# Mutating a minibinder against peptide deformylase

The target is peptide deformylase from the Parcubacteria group.

Target sequence: MLDRDAKILRLVAKPIPQKDIGTKKLGDIIAKMKKAVRAEEDGVAIAAPQIGASLRMFVVKGGILPRHPVDQVFINPEMIKASKKKHKVEEGCLSVRYLYGAVDRHEKATITAYDEKGAKKTFGASGLLAQIFQHEIDHLEGVLFTDKAENVRDLPPEKGS

Starting minibinder sequence: MKFRLKLIYKGKEYEVLSDESPESFIDFTLDFIKDQGINFSDVVDIFDSGKEEKKSLSTSEGEKEMEKFLKELFEKGIIERINQ

Here is the predicted structure of the unmutated complex.
């Protein structure tokens, strides 16, 4: 997992050519992303730049999407609509430990993305899932949640002593 | 309290995802269908993402009939709650 100071996190990630979806090369990157997000108990999702791949892709950890126990991959995601209404939500990031802050996010978001098999889908989401989509797509634009957050706090894990 | 509905309209795949209330999910789904230009008077294939069942619906009565249909799917357990 790359730290917030890594320059790759500030790049605009490159689109993945359609012909690369389903290849071993992309599959190896996907496997690395899945391993990285599963290594973190509190992790919910990860974007490819966070493991050093400047590619437009993110993974949502298994169990976060409804009735989906396996990790879900979103390739070349695009935000196509967001609600006018926003709300403040608490966010953290695996590349920005242990900072937390309140970010204004659209309450609802619609994205398109390809899955690992190359099928294009449209996803309408609200709540936490809408928040995840916006957070992960920001990573693909070189934006960290701390760029948008208010009341940022440093809350490292405490040993009860 | 996570909800997922898959639908297919004119060969395009859609998923609606929410972790809010059942009523909010139905309302959100109706808004999403309208926003995507899915015509309620056309045939829409709707299926439970967890069971891979497929239901076809065509209605000329519009939004109210679609809402009734979605509520029936929810009552029959086709749209499932995670903690049930």
């Amino acid at each position: 997992m790359l730290d917030r100071d890594a320059k790759i996190l500030r790049l605009v990630a490159k689109p993945i050519p359609q012909k690369d979806i389903g290849t071993k090369k992309l599959g190896d990157i996907i496997a690395k992303m899945k391993k990285a997000v599963r290594a973190e108990e509190d992790g919910v999702a990860i974007a490819a730049p966070q493991i050093g791949a400047s590619l437009r892709m993110f993974v949502v950890k298994g169990g976060i999407l409804p009735r989906h126990p396996v990790d879900q991959v979103f390739i070349n995601p695009e935000m196509i609509k967001a609600s006018k209404k926003k709300h403040k939500v608490e966010e953290g990031c695996l590349s920005v430990r242990y900072l937390y802050g309140a970010v204004d996010r659209h309450e609802k978001a619609t994205i398109t993305a390809y899955d690992e098999k190359g099928a294009k889908k449209t996803f309408g989401a609200s709540g936490l899932l809408a928040q995840i989509f916006q957070h992960e797509i920001d990573h693909l634009e070189g934006v960290l949640f701390t760029d948008k957050a208010e009341n940022v706090r440093d809350l490292p894990p405490e040993k009860g002593s | 309290m996570k909800f997922r509905l898959k639908l297919i309209y004119k060969g395009k795949e859609y998923e609606v995802l929410s972790d809010e209330s059942p009523e909010s999910f139905i309302d959100f789904t109706l808004d999403f269908i309208k926003d995507q230009g899915i015509n309620f008077s056309d045939v829409v294939d709707i299926f439970d993402s967890g069971k891979e069942e497929k239901k076809s619906l065509s209605t000329s009565e519009g939004e109210k009939e679609m809402e009734k249909f979605l509520k029936e799917l929810f009552e029959k357990g086709i749209i499932e709650r995670i903690n049930q």

All structures and effects on binding described here are computed estimates, and none has been tested by experiment.

## Round 1: Ser58 to Glu

The binder bearing Ser58 to Glu is predicted to engage the target about as tightly as the starting design does. Position 58 lies in the binder's third strand, where neither serine nor glutamate makes a steady contact with the target. The added negative charge has no partner in this model. The starting design remains the reference, the best design so far and the one on which the next mutations are made.

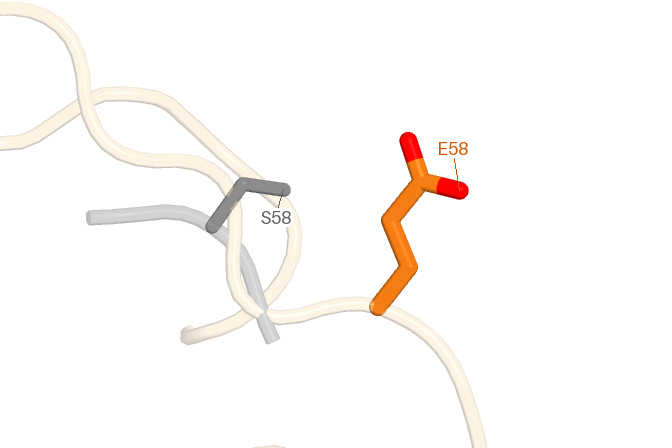
Ser58 to Glu, with the old binder laid onto the new pose, the old side chain in gray and the new one in orange; target residues, blue in these close-ups, are too distant to appear. Throughout, dashed lines are the polar contacts of just the one model drawn; the text counts only contacts that most of the models share.

## Round 2: Phe40 to Tyr and Ser58 to Glu

After Phe40 to Tyr and Ser58 to Glu, the modeled interface is plausibly more stable. Tyrosine adds a hydroxyl to the ring at position 40, in the binder's second helix, but neither position holds a steady target contact before or after. Since Glu58 alone made little difference, the gain probably comes from Tyr40 or from the pairing, though the contacts do not reveal how. Both mutations enter the reference.

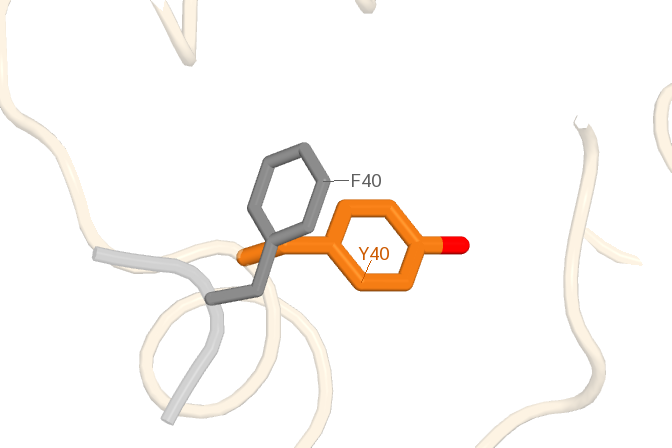
Phe40 to Tyr, with no target residue near enough to be drawn.

## Round 3: Leu17 to Phe and Gln84 to Ala

With Leu17 to Phe and Gln84 to Ala, the binder is expected to bind less strongly. Leu17 sits in the binder's second strand. Its backbone hydrogen-bonds to that of the target's Gly124 and Ser126, pairing strand with strand, while its side chain rests against the target's Pro66 and Leu129.

Phenylalanine keeps all of this and also reaches the target's Leu65 and Phe123. Elsewhere, however, hydrogen bonds disappear between binder Arg4 and the backbone of target Pro66, and between binder Glu20 and target Ser126. The larger ring may suit the greasy surface while nudging its neighbors out of place. Position 84, at the binder's tail, has no steady contact in either form, but its share cannot be separated. Neither mutation is kept.

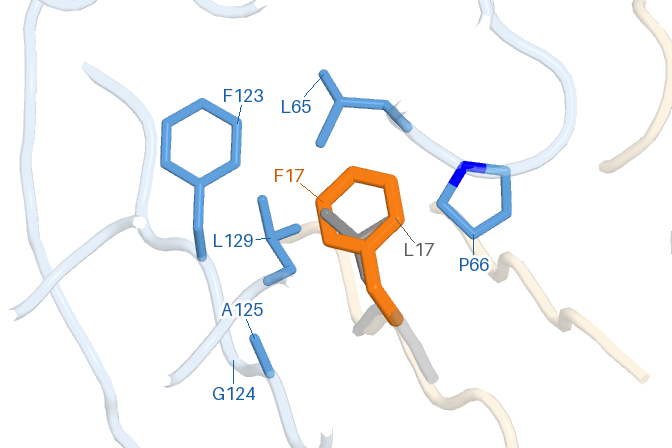
Leu17 to Phe beside target Leu65, Pro66, Phe123, Gly124, Ala125 and Leu129.

## Round 4: Ser18 to Glu and Asp19 to Pro

The predicted effect of Ser18 to Glu and Asp19 to Pro is a sharp drop in target engagement. In the reference, Ser18 ends the binder's second strand with a hydrogen bond to target Ser126, and Asp19, in the following loop, bonds to the backbone of target Leu128.

The variant cannot be placed on the target with confidence, so its contacts are unknown. Glutamate may be too long to replace serine, while proline has no polar side chain and restricts the backbone. Either could disturb the end of the paired strand. The reference stands.

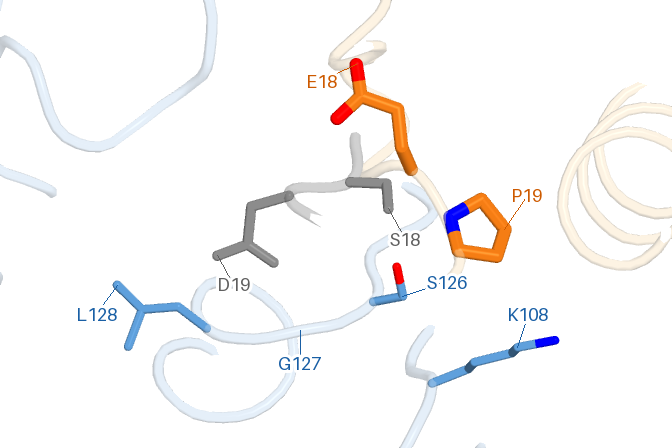
Ser18 to Glu and Asp19 to Pro, with the variant laid onto the earlier design's pose, near target Lys108, Ser126, Gly127 and Leu128.

## Round 5: Phe3 to Tyr and Lys6 to Tyr

There is reason to expect that Phe3 to Tyr and Lys6 to Tyr together make binding neither stronger nor weaker. Both lie in the binder's first strand. Residue 3 only grazes target Pro66 with either ring, and residue 6 has no steady contact.

Nearby, binder Glu15 trades its salt bridge with target Lys121 for a hydrogen bond to His68, and binder Leu17 shifts from target Leu129 to Leu65. Binder Asp19 settles against target Leu128, while binder Arg4 loses its bond to the Pro66 backbone. These exchanges may roughly cancel, and the reference is unchanged.

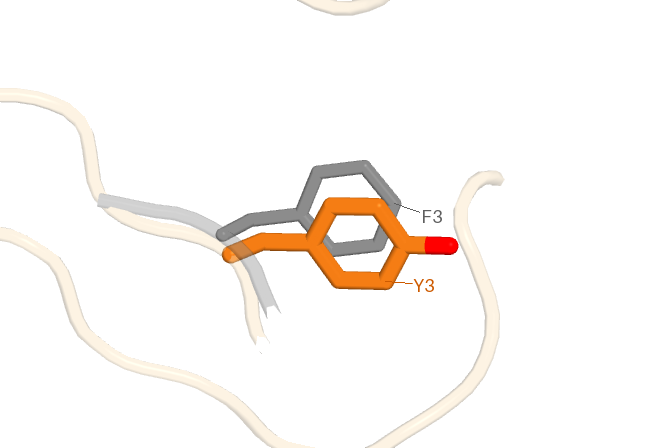
Phe3 to Tyr, with no target residue within drawing distance.

## Round 6: Ile38 to Met

Introduced into the reference, Ile38 to Met is predicted to loosen binding. This binder loop position has no steady target contact with either side chain. Binder Leu17 and Asp19 gain packing against target Phe123 and Leu128, respectively, while binder Glu20 loses its hydrogen bond to target Ser126. Replacing a branched side chain with a flexible one might alter the binder's own packing, but the contacts offer no clear explanation. Ile38 stays.

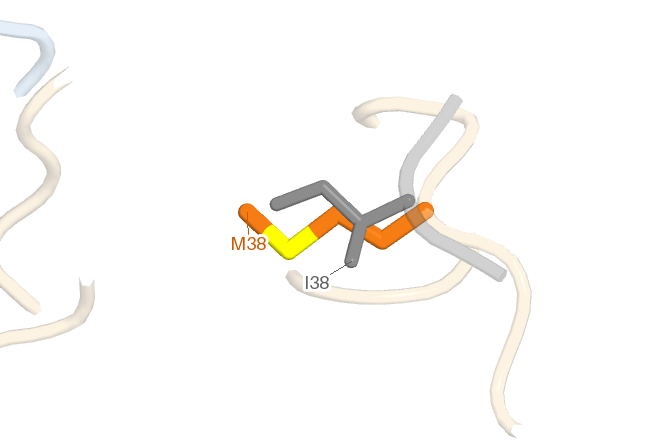
Ile38 to Met, with no target residue close enough to show.

## Round 7: Phe3 to Tyr and Gly77 to Lys

The binder bearing Phe3 to Tyr and Gly77 to Lys is predicted to engage the target far more tightly than the reference does. Tyr3 still just brushes target Pro66, and position 77, in the binder's third helix, makes no steady contact. The target's Arg67 switches its salt bridge from binder Glu80 to binder Glu67, and binder Ile82 leaves target Pro66.

Lysine generally favors a helix more than glycine does, so it may steady this part of the binder. Neither mutation is tested alone, however, and the contacts do not account for so large a gain. Both are carried forward.

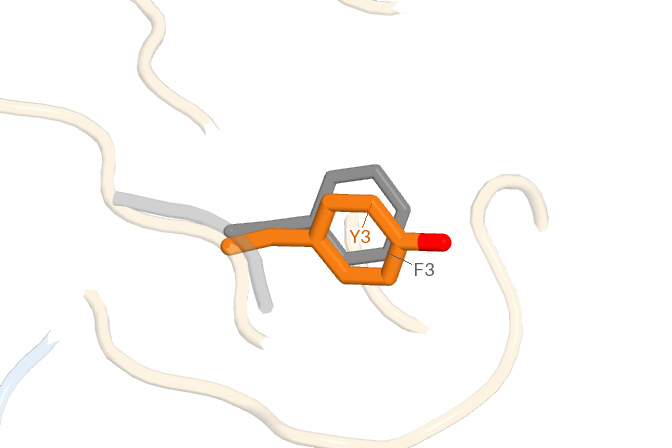
Phe3 to Tyr, shown without target residues because none lies close enough.

## Round 8: Leu17 to Met and Glu67 to Arg

After Leu17 to Met and Glu67 to Arg, the modeled interface is plausibly much less stable. Methionine keeps leucine's strand pairing and packing and extends to target Phe123 and Phe133. In the binder's third helix, the charge reversal at position 67 removes the salt bridge to the target's Arg67, and the new arginine finds no steady partner.

Binder Asp48 takes over that bridge, and binder Arg4 gains contacts with target His68 and Gln72, while binder Phe32 loses target Thr110. The unfavorable charge, methionine's flexibility or both could be responsible. As in round 3, wider contact at position 17 comes without a predicted benefit. Both mutations are dropped.

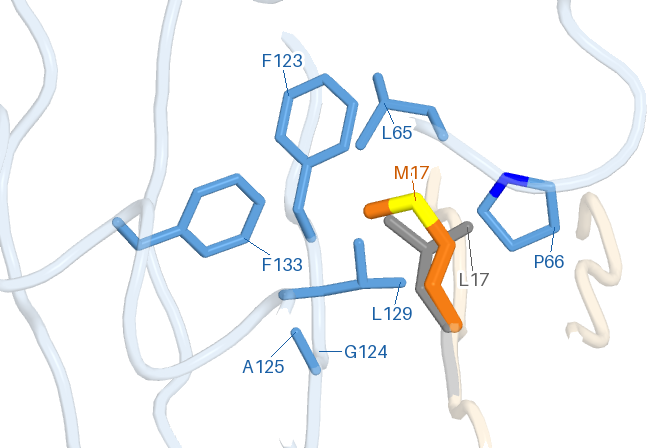
Leu17 to Met among target Leu65, Pro66, Phe123, Gly124, Ala125, Leu129 and Phe133.

## Round 9: Lys6 to Tyr

With Lys6 to Tyr alone, the binder is expected to bind more strongly. Neither residue contacts the target steadily, so the effect appears indirect. Binder Arg4 now lies against target Arg67, binder Glu15 hydrogen-bonds to target His68, and binder Leu17 moves from target Leu129 to Leu65. Binder Lys2 and Arg4 lose their bonds to the backbone of target Gly63 and Pro66, respectively.

Tyrosine suits a strand, and it removes a positive charge that lay near target Lys121 in the starting design. Yet similar shifts brought no gain in round 5, when Tyr6 and Tyr3 were present without Lys77, so any benefit seems to depend on the surrounding sequence. Tyr6 joins the reference.

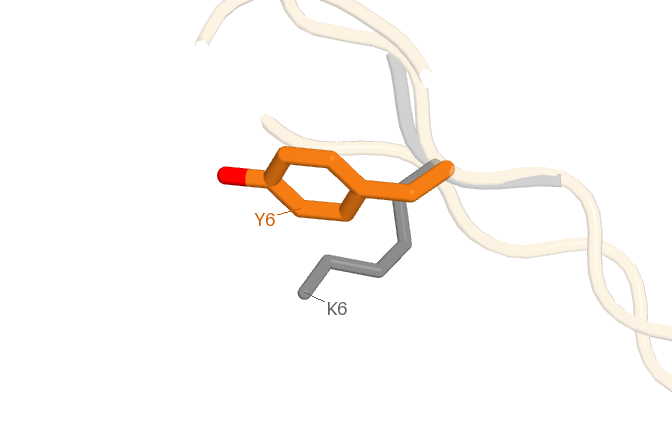
Lys6 to Tyr, with no target residue near enough to appear.

## Round 10: Phe32 to Asp

Predicted target engagement falls steeply with Phe32 to Asp. Phe32 projects from the binder's first helix and covers Thr110, Thr122 and Gly124 on the target's sheet. Because glycine has no side chain, it leaves room for a flat ring to lie close.

With aspartate, no reliable bound arrangement emerges. A short, charged group probably cannot cover this patch and is costly to shield from water. This single mutation points directly to the importance of Phe32, which is retained.

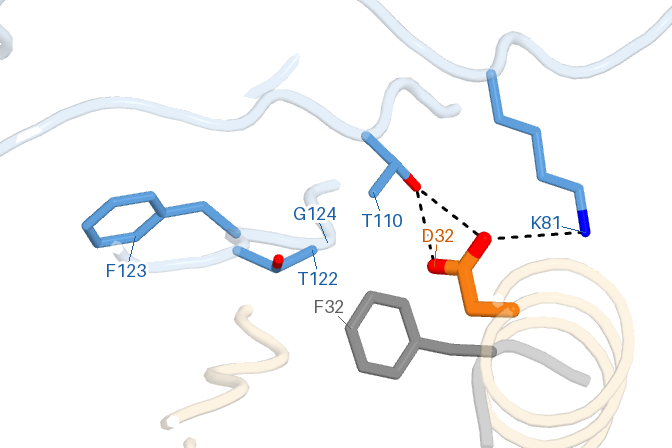
Phe32 to Asp near target Lys81, Thr110, Thr122, Phe123 and Gly124.

## Round 11: Arg4 to Tyr and Phe32 to Trp

There is reason to expect that Arg4 to Tyr and Phe32 to Trp make binding much weaker. In the binder's first strand, Tyr4 lies against target Pro66 and Arg67, as arginine did. Trp32 covers the same residues as phenylalanine and adds a hydrogen bond to target Thr110.

Elsewhere, binder Glu58, which in the current reference packs and forms a salt bridge with target Arg67, loses both interactions. Binder Leu17 swings back from target Leu65 to Leu129, and binder Lys2 and Glu15 regain their links to target Gly63 and Lys121. The new rings may shift how the binder sits, but neither can be singled out. The reference keeps Arg4 and Phe32.

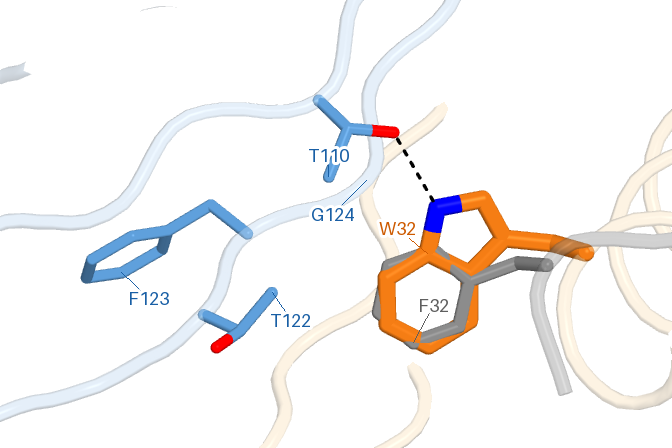
Phe32 to Trp beside target Thr110, Thr122, Phe123 and Gly124.

## Round 12: Leu17 to Gln and Phe32 to Ala

Built into the reference, Leu17 to Gln and Phe32 to Ala are predicted to loosen binding greatly. The modeling yields no trustworthy complex. Glutamine puts a polar amide where leucine met target Leu65 and Pro66, and alanine removes the ring that covered target Thr110, Thr122 and Gly124. Losing hydrophobic packing at both sites is a likely cause, although their shares are unknown. Neither mutation is kept.

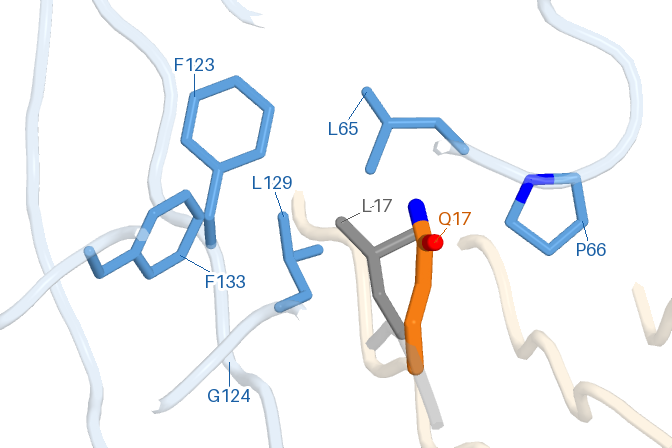
Leu17 to Gln near target Leu65, Pro66, Phe123, Gly124, Leu129 and Phe133.

## Round 13: Glu15 to Gln and Leu17 to Ala

The binder bearing Glu15 to Gln and Leu17 to Ala is predicted to engage the target far less tightly than the reference does. Both second-strand positions keep their backbone pairing with the target, and Gln15 still rests on target Phe123. However, the hydrogen bond to target His68 is gone, and alanine falls short of target Leu65 and Pro66. Binder Arg4 and Ser60 also lose their packing on target Arg67 and Pro66, respectively.

Strand pairing alone thus seems insufficient without side chains that hold the neighboring target loop. The reference stands.

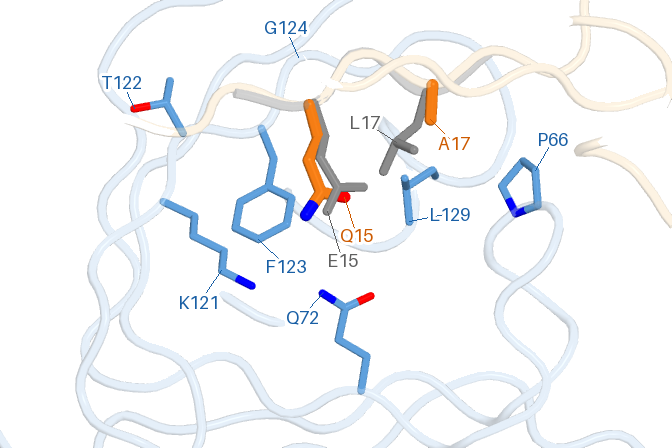
Leu17 to Ala and Glu15 to Gln, with target Pro66, Gln72, Lys121, Thr122, Phe123, Gly124 and Leu129.

## Round 14: Glu13 to Arg and Glu15 to Tyr

After Glu13 to Arg and Glu15 to Tyr, the modeled interface is plausibly far less stable. Backbone pairing again survives. In the binder's second strand, Arg13 lies against target Lys121 as glutamate did, now bringing like charges together. Tyr15 touches target Lys121 and Phe123 but lacks the hydrogen bond to His68.

Binder Lys2 and Thr59 gain hydrogen bonds to target Gly63 and Arg67, while binder Arg4 and Leu17 lose packing on target Arg67 and Leu65. Removing both acids beside a target lysine probably worsens the charge match. Both glutamates stay.

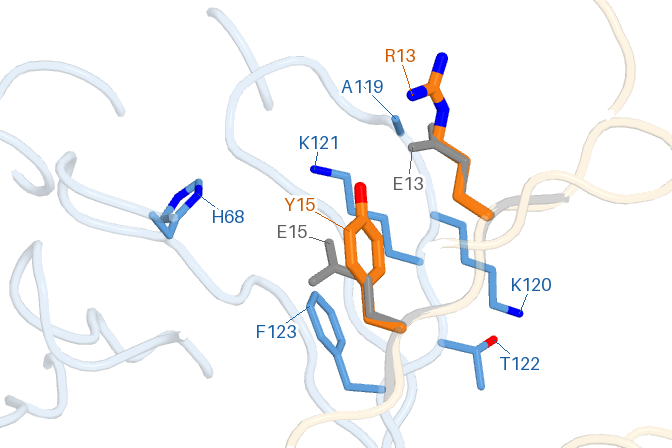
Glu15 to Tyr and Glu13 to Arg, with target His68, Ala119, Lys120, Lys121, Thr122 and Phe123.

## Round 15: Asp35 to Glu and Ser60 to Asp

With Asp35 to Glu and Ser60 to Asp, the binder is expected to bind about as strongly as before. In the binder's first helix, the longer Glu35 still touches target Lys81 but no longer forms the salt bridge. Asp60, in a binder loop, rests on target Pro66 as serine did. Either the bridge matters little or the added acid near target Arg67 compensates. The reference is unchanged.

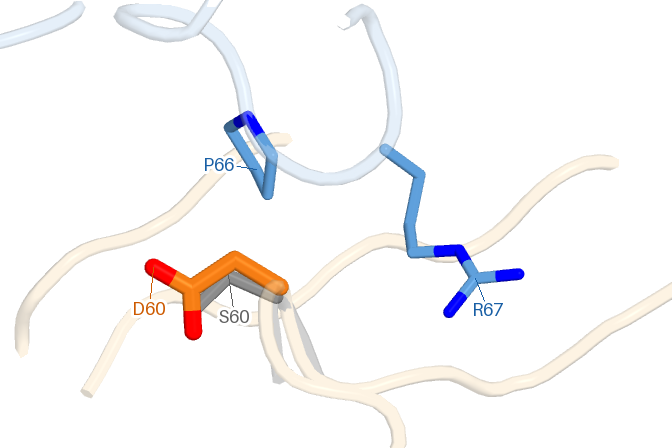
Ser60 to Asp beside target Pro66 and Arg67.

## The resulting design

The best design is the reference from round 9, carrying Phe3 to Tyr, Lys6 to Tyr, Phe40 to Tyr, Ser58 to Glu and Gly77 to Lys. Its interface is modeled with confidence, and it is predicted to bind far better than the starting design. Of the mutated residues, only Glu58 makes a firm target contact, so much of the gain appears indirect.

Final sequence: MKYRLYLIYKGKEYEVLSDESPESFIDFTLDFIKDQGINYSDVVDIFDSGKEEKKSLETSEGEKEMEKFLKELFEKKIIERINQ

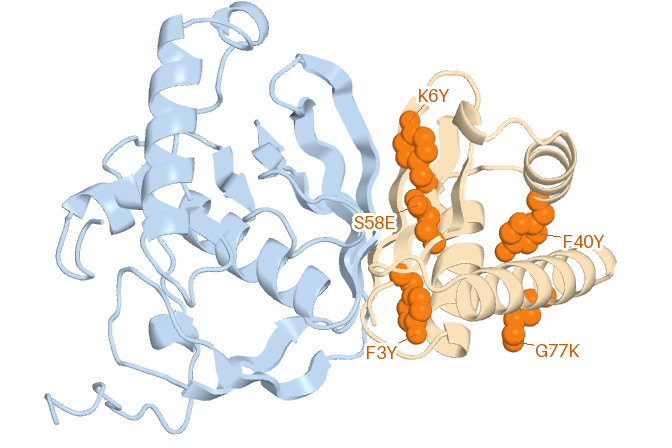
The whole final complex, with the target in pale blue, the binder in pale orange and the side chains that differ from the start as orange spheres.

## What this target wants from a binder

The predictions favor a binder strand, here residues 13 to 18, that pairs with the target's backbone at Thr122, Gly124 and Ser126. Along it, they favor acids at 13 and 15, near target Lys121 and His68, and a medium-sized hydrophobic leucine at 17 against target Leu65 and Pro66. Small polar residues, Ser18 and Asp19, finish the strand by bonding to target Ser126 and Leu128.

From the binder's first helix, Phe28 and Phe32 lay flat rings over the target's sheet around Gly124. Phe32 has the most direct support, while Phe28 is untested. On the other flank, binder Lys2 and Arg4 meet the target loop around Pro66, and an acid, finally Glu58, pairs with target Arg67. Positions 35 and 60 appear more tolerant.

The predictions disfavor a charge at 32 and, on evidence from paired mutations, resizing that ring or replacing Leu17, even when the replacement adds contacts. Paired mutations also argue against losing the acid at 15, disrupting the Ser18 and Asp19 pair, or placing positive charges beside the target's Lys121 and Arg67. Positions away from the interface are worth exploring, but they can move predicted binding in either direction.